The target is an AAA domain-containing protein from Pseudomonadota, possibly just one domain of it. Its binding site combines an exposed strand, a neighbouring helical face and the loops around them.

Target sequence: MTTTNPTQVIGIASGKGGVGKTTTAANLAVALASQGKKVMLFDADLGLANAQIVLGCKAPFNFSHVMDGKKTLKEIIVEAPHGVKLVPGASGIQNLAALNKSQTAAIISAFSEIESEIDFLIVDMAAGLSDSVMTFLCACQKRYIVVKNEPSSIADAYATIKVMLQDFNLNNISLIPNGVISQKMA

Starting minibinder, 68 residues: MFPITFYFFNDDGEADSYAIDEDFDYLFDDDFDYDNATSEFYVEDDYLTITLTNDEETREKSFPKADN

This is the structural model for those sequences.
Amino acid sequence: MTTTNPTQVIGIASGKGGVGKTTTAANLAVALASQGKKVMLFDADLGLANAQIVLGCKAPFNFSHVMDGKKTLKEIIVEAPHGVKLVPGASGIQNLAALNKSQTAAIISAFSEIESEIDFLIVDMAAGLSDSVMTFLCACQKRYIVVKNEPSSIADAYATIKVMLQDFNLNNISLIPNGVISQKMA
Amino acid sequence: MFPITFYFFNDDGEADSYAIDEDFDYLFDDDFDYDNATSEFYVEDDYLTITLTNDEETREKSFPKADN
Repeated sequence: MTTTNPTQVIGIASGKGGVGKTTTAANLAVALASQGKKVMLFDADLGLANAQIVLGCKAPFNFSHVMDGKKTLKEIIVEAPHGVKLVPGASGIQNLAALNKSQTAAIISAFSEIESEIDFLIVDMAAGLSDSVMTFLCACQKRYIVVKNEPSSIADAYATIKVMLQDFNLNNISLIPNGVISQKMA
Repeated sequence: MFPITFYFFNDDGEADSYAIDEDFDYLFDDDFDYDNATSEFYVEDDYLTITLTNDEETREKSFPKADN
């Protein structure tokens, strides 16, 4: 099946929690949707379910229902403000890092069924470099590492990039600073 | 393994990008003391500058705007 525009799958990762990754992912999704793109955000940091809070929407179902076989991906998608579609995370699932490779592959396959309907899929991953996070990153076309403007955050981002490049042979990696948008450059 | 891209998003949702090359390694020498250190990212004249400062030294590298 041929599409006119291949879906861009963008993985949003960080070496540490607390760097503003979910807010950055939500802001990117809103920015792309404001340009008229069909954007879906997957809250894959399932321990916190922060994306629906950041986007200001409510979700009656979440990804735990898909993992339990109770719902399909399409059945849990919510329309968030600014034209973003959200696949909500669940606070009851503490860590995608606990998923084995087979479970992770099944999740990736489920998203392939809806990719033709969207221009961008933004995957907001759990912090760290667990095997499941790395398996998700392998399936992405682009990989963005969120960094705070703090020396330890920059050093952790650099170490994360080295692991991705050297140990997993992943490329197409970019840094995105959190918290620098209004740095008053006048 | 290089270059990698640093994206800087403006208010319109557009990104300027900067090509980070192997000079990035020099910021993270094993002997740099990250405790009590400060950092700064800033953009001037199509260059992104990253500065790390601790009690002993300041390390600074500048990277040009990427064409891609």

At the outset, the binder's first strand pairs with the target's strand at L175, and binder F24 and F28 lie against target I154 and Y158. Every edit below is to the binder. The structures and outcomes all come from computation, and none has been checked in the laboratory.

Round 1 makes I4V/F41I. Binder I4 rests on target I161 and L175, while F41 touches V147, N149, I154 and P177. The pair is predicted to strengthen binding greatly and becomes the parent sequence. V4 now meets target I161, I173 and S174, and I41 keeps N149 and I154. Binder F6 gains V147 and I50 gains I154, suggesting that smaller hydrophobic side chains let their neighbours settle closer.

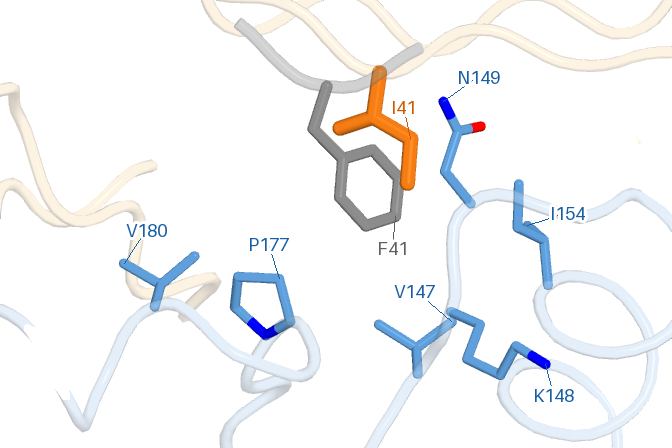
F41I near target V147, N149, I154 and P177, with the old side chain gray, the new one orange and the target blue. Only one of the repeated predictions is pictured each time, with dashes for its possible hydrogen bonds; the text counts only contacts that most of the models share.

Round 2 tries Y7R/F9A/E40P/I50P. Binder Y7 touches target S174 and pairs with the L175 backbone, F9 has no lasting contact, E40 grazes N149, and I50 leans on I154. The variant scores far below the parent sequence and cannot be placed reliably. Proline lacks a backbone NH, so these prolines may disrupt the binder's sheet.

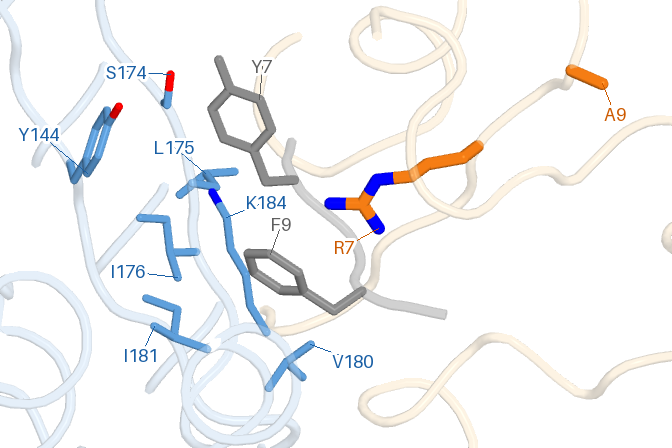
Y7R and F9A overlaid near target Y144, S174, L175 and I176.

In round 3, the edits are F9V/G13L/S39W. Binder F9 and G13 make no consistent contact, whereas S39 hydrogen-bonds to target N149 and the E150 backbone, beside P151. Predicted binding weakens sharply, with no dependable binding mode. Tryptophan is probably too large for the niche that serine's hydroxyl occupies.

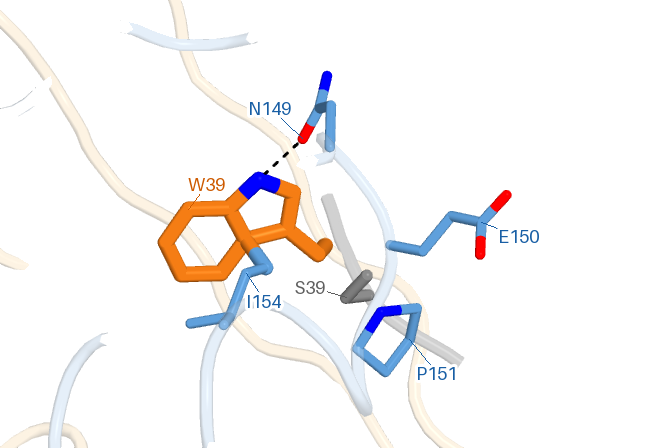
S39W beside target N149, E150 and P151.

Round 4 combines V4I/D25V/I41E. Binder V4 touches target I161, I173 and S174; D25 hydrogen-bonds to Y158 and forms a salt bridge with K162; I41 contacts N149 and I154. This set scores much lower, and its placement is uncertain. Valine cannot make aspartate's polar bonds, and glutamate would put a charge against hydrophobic I154.

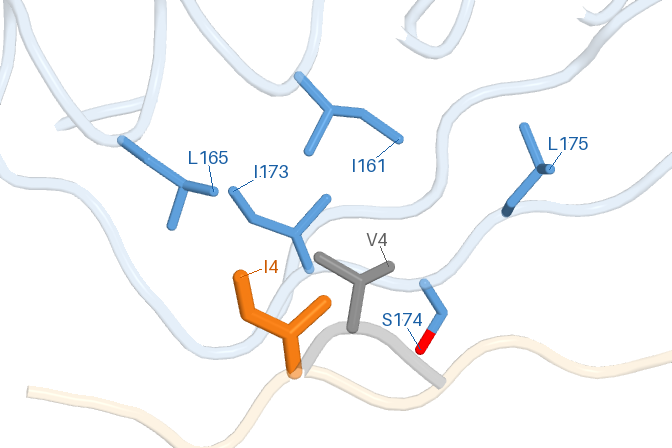
V4I among target I161, I173 and L175.

Round 5 tests F6M/S39Y. Binder F6 covers target V147, L175 and P177, and S39 bonds to the N149 loop. The edits are predicted to weaken binding severely, leaving no trustworthy complex. Crowding at position 39 is again plausible, as is the loss of F6's flat ring.

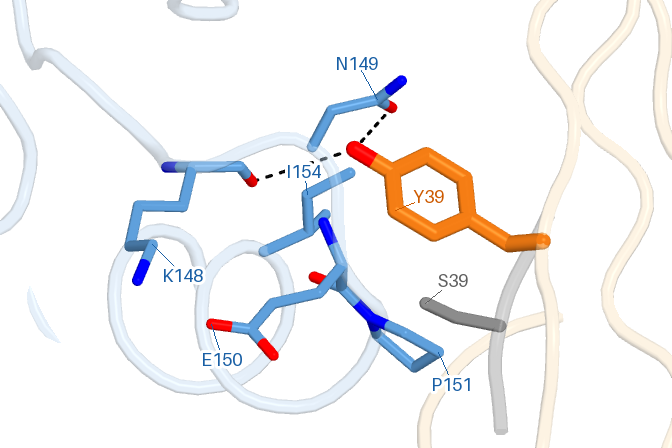
S39Y next to target N149, E150 and P151.

Y34W/A37W/I50L make up round 6. Binder Y34 lies on target P151 and A155, A37 on P151, and I50 on I154. The result falls far below the parent sequence. All these contacts survive, and binder F8 gains P177 and V180, so the contacts do not explain the drop.

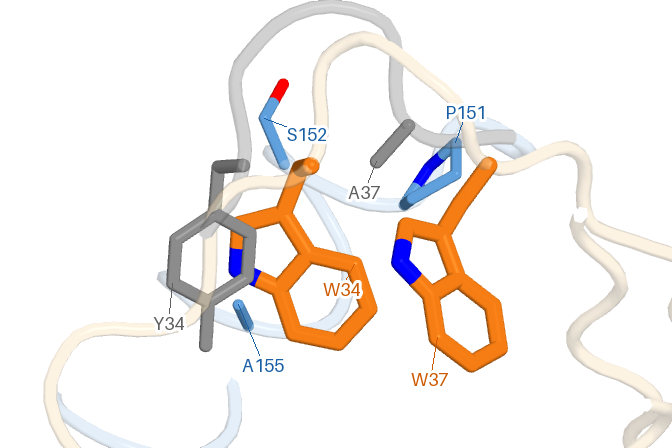
Y34W and A37W by target P151, S152 and A155.

Round 7 brings P3N/D23R/Y34V. Of these binder residues, only Y34 steadily touches the target, at P151 and A155. The variant scores above the parent sequence and replaces it. V34 keeps only P151, N3 brushes I173, R23 stays clear of the target, and binder F8 gains Q183. A small side chain seems sufficient over P151, though the source of the gain is unclear.

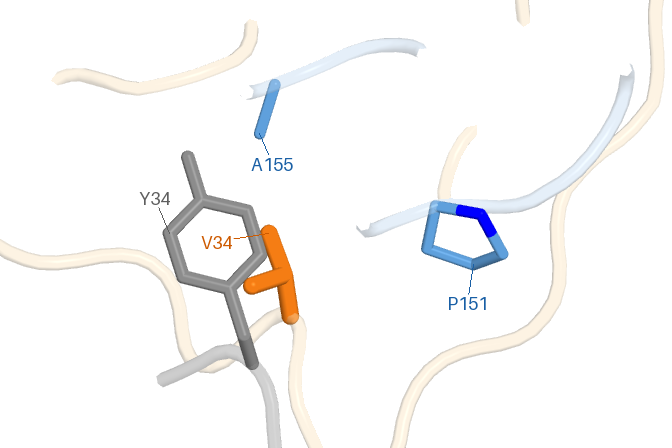
Y34V beside target P151 and A155.

Round 8 introduces F2R/F8Q/N10Y/V43I. Binder F2 touches target I161 and L165, F8 lies along I181 to Q183, N10 has no stable partner, and V43 pairs with the backbone of S182 and K184. Together the edits are predicted to strengthen binding, and they are carried forward. Q8 hydrogen-bonds to the I181 backbone, Y10 rests on V180, and I43 keeps its pairing while adding I181 and Q183. R2 only skims L165. Binder T5, F9 and G13 also gain target S174, L28 and Q35, respectively. A closer grip on the target's C-terminal loop probably outweighs the contacts given up.

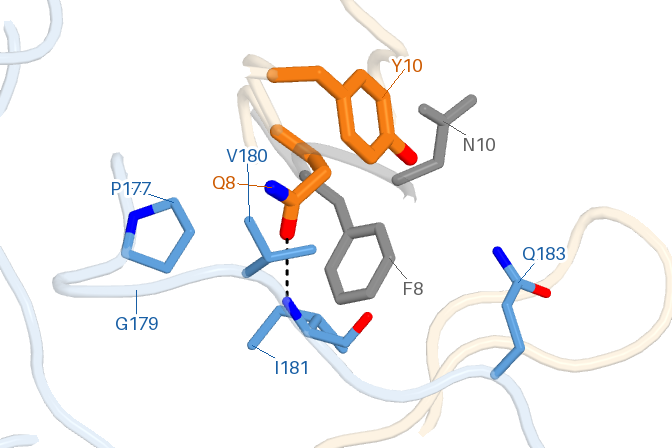
F8Q and N10Y in an overlay near target V180, I181 and Q183.

Round 9 applies I41A/I43F/L52F. Binder I41 contacts target N149, I154 and I181; I43 holds the stretch from I181 to K184; L52 sits on P151. Modelled binding is far weaker, and no clear arrangement emerges. Alanine may leave a cavity, while the phenylalanines may overfill their spaces.

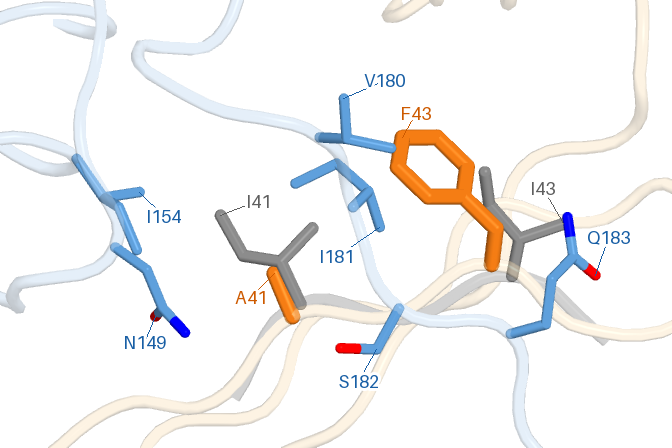
I41A and I43F superposed near target N149, I154, I181 and Q183.

For round 10, the edits are D11N/S39D/L48H. Binder D11 lightly touches target A31 and S34, S39 hydrogen-bonds to N149, and L48 grazes I181. The design scores much worse and has no reliable position on the target. Aspartate is small but cannot donate a hydrogen bond as serine does, and target E150 may repel it.

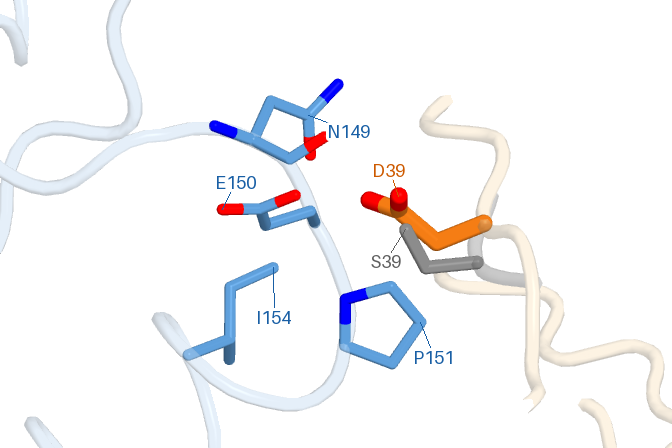
S39D near target N149, E150 and P151.

Round 11 makes F6W/Q8N/G13E/D25E. Binder F6 packs against target L175, P177 and I181, while Q8, G13 and D25 hydrogen-bond to I181, Q35 and Y158, respectively. A large loss of binding is predicted. The binder shifts: W6 moves to target L28, A31 and I176, N8 moves to N27, E13 loses contact, and E25 barely reaches Y158. Binder T5 also loses its pairing with I173, suggesting that the new side chains do not fit the original strand alignment.

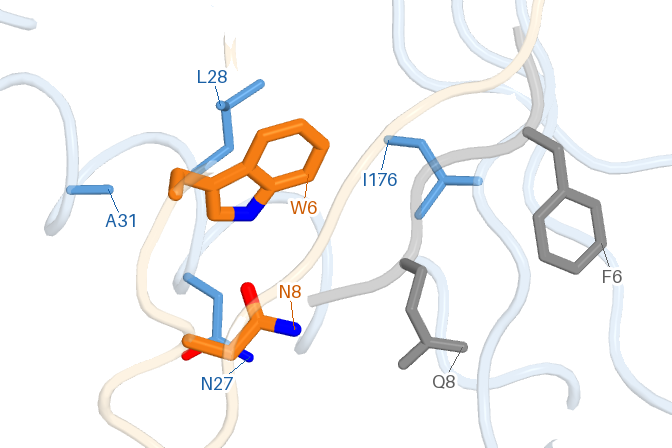
F6W and Q8N in an overlay with target N27, L28, A31 and I176.

Round 12 tries T5Q/G13L/L52F. Binder T5 pairs with target I173 and L175 and hydrogen-bonds to S174, G13's backbone bonds to Q35, and L52 touches P151. The variant lands far below the parent sequence, without a credible docked structure. Threonine favors strands and glycine permits unusual backbone angles, so either loss could matter.

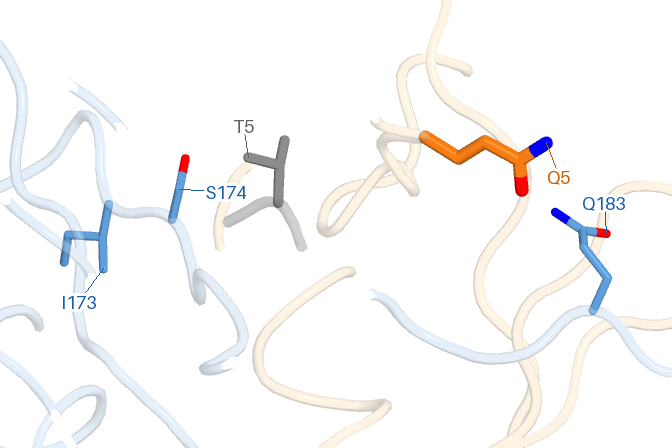
T5Q overlaid beside target I173 and S174.

In round 13 come F6M/F9L/Y10L/I43M. Binder F6 lies on target L175, P177 and I181; F9 on T24, N27, L28, A31 and I176; Y10 on V180; and I43 along I181 to K184. These edits are predicted to weaken binding greatly. The binder slides, with M6 on I176, L9 out of contact and L10 on N27 and L28. M43 loses Q183 and the K184 pairing. Shape, as well as hydrophobicity, appears to keep the binder aligned.

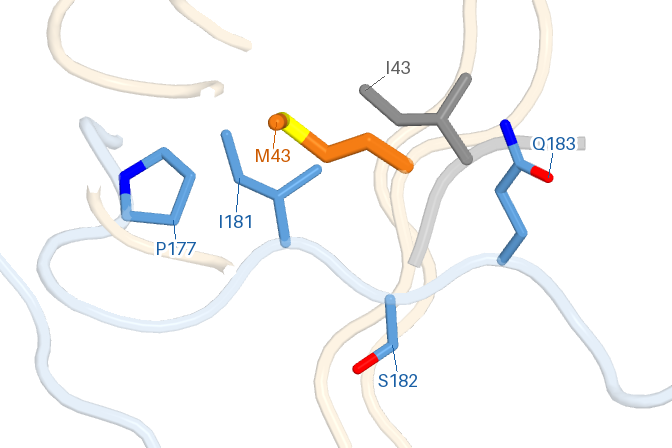
I43M near target I181, S182 and Q183.

Round 14 tests Q8I/Y10N/E14T/I43V. Binder Q8, Y10 and I43 hold the target's loop from V180 to K184, and E14 brushes Q35. The combination scores much lower. I8 touches P177 and V180 but loses the hydrogen bond to I181, N10 and V43 only graze the loop, and T14 still brushes Q35. Binder E40 also loses its salt bridge with K184. Loosening this loop is the likely cost.

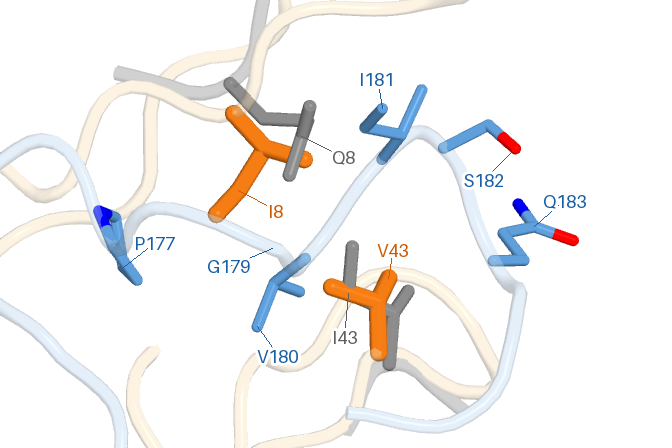
Q8I and I43V along target P177, V180, I181 and S182.

Round 15 combines N3Y/V34W/A37G. Binder N3 skims target N172 and I173, while V34 and A37 rest on P151. Predicted binding drops steeply. Y3 gains K162 and L165, and W34 adds S152 and A155, but G37 hardly reaches P151. Binder T5, Q8 and F24 lose contacts with S174, I181 and I161, respectively, so bulk at the rim may disturb the centre.

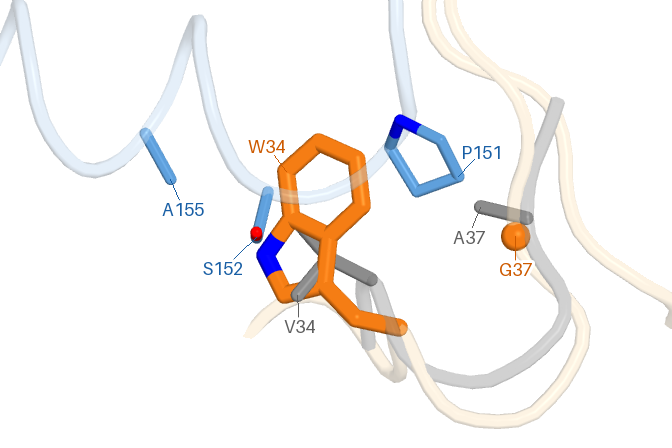
V34W and A37G by target P151, S152 and A155.

Round 16 makes Q8R/F24L/L48K. Binder Q8 bonds to target I181, F24 spans I154, Y158, I161 and L175, and L48 grazes I181. The variant scores far below the parent sequence and cannot be positioned with confidence. Leucine may underfill F24's patch, and the added positive charges may sit poorly near hydrophobic I181.

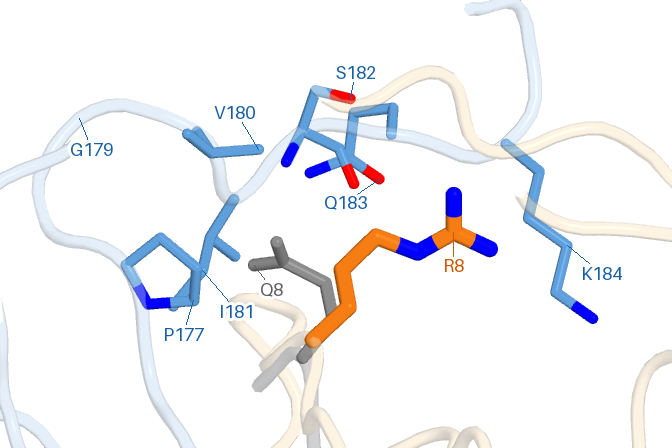
Q8R near target V180, I181 and K184.

The best design overall comes from round 8 and carries the edits of rounds 1, 7 and 8. It is predicted to bind much more strongly than the start, with a confidently modelled interface.

Final sequence: MRNVTFYQFYDDGEADSYAIDERFDYLFDDDFDVDNATSEIYIEDDYLTITLTNDEETREKSFPKADN

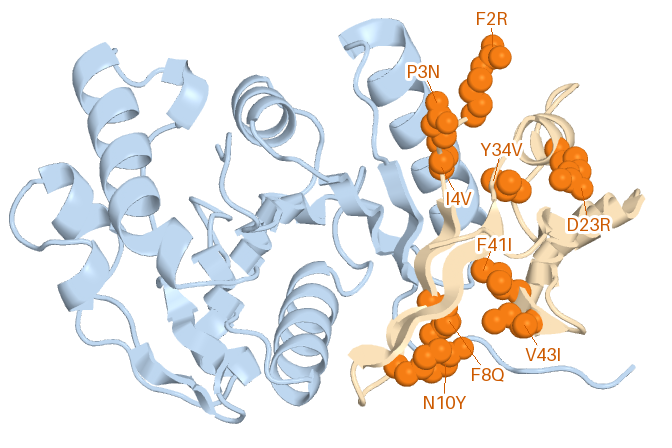
The final complex, with the target pale blue, the binder pale orange and side chains that differ from the start as orange spheres.

Since the edits came in groups, preferences at single positions remain inferences. The predictions favor a binder strand paired with target I173 and L175 through T5 and Y7, with aromatic F6 over P177 and F9 against L28 and A31. On the helical face, they favor binder F24 and F28 over target I154 and Y158, with D25 hydrogen-bonded to Y158. Target N149 suits a small hydroxyl at binder position 39, beside a branched hydrophobic side chain at 41. The target's V180 to K184 loop is best held by binder Q8, Y10 and I43, which mix hydrogen bonds with packing. The predictions argue against bulky aromatics at binder positions 39 and 52 or tryptophan at 34, a negative charge at 39 or 41, prolines within the sheet, and replacing F6 or G13.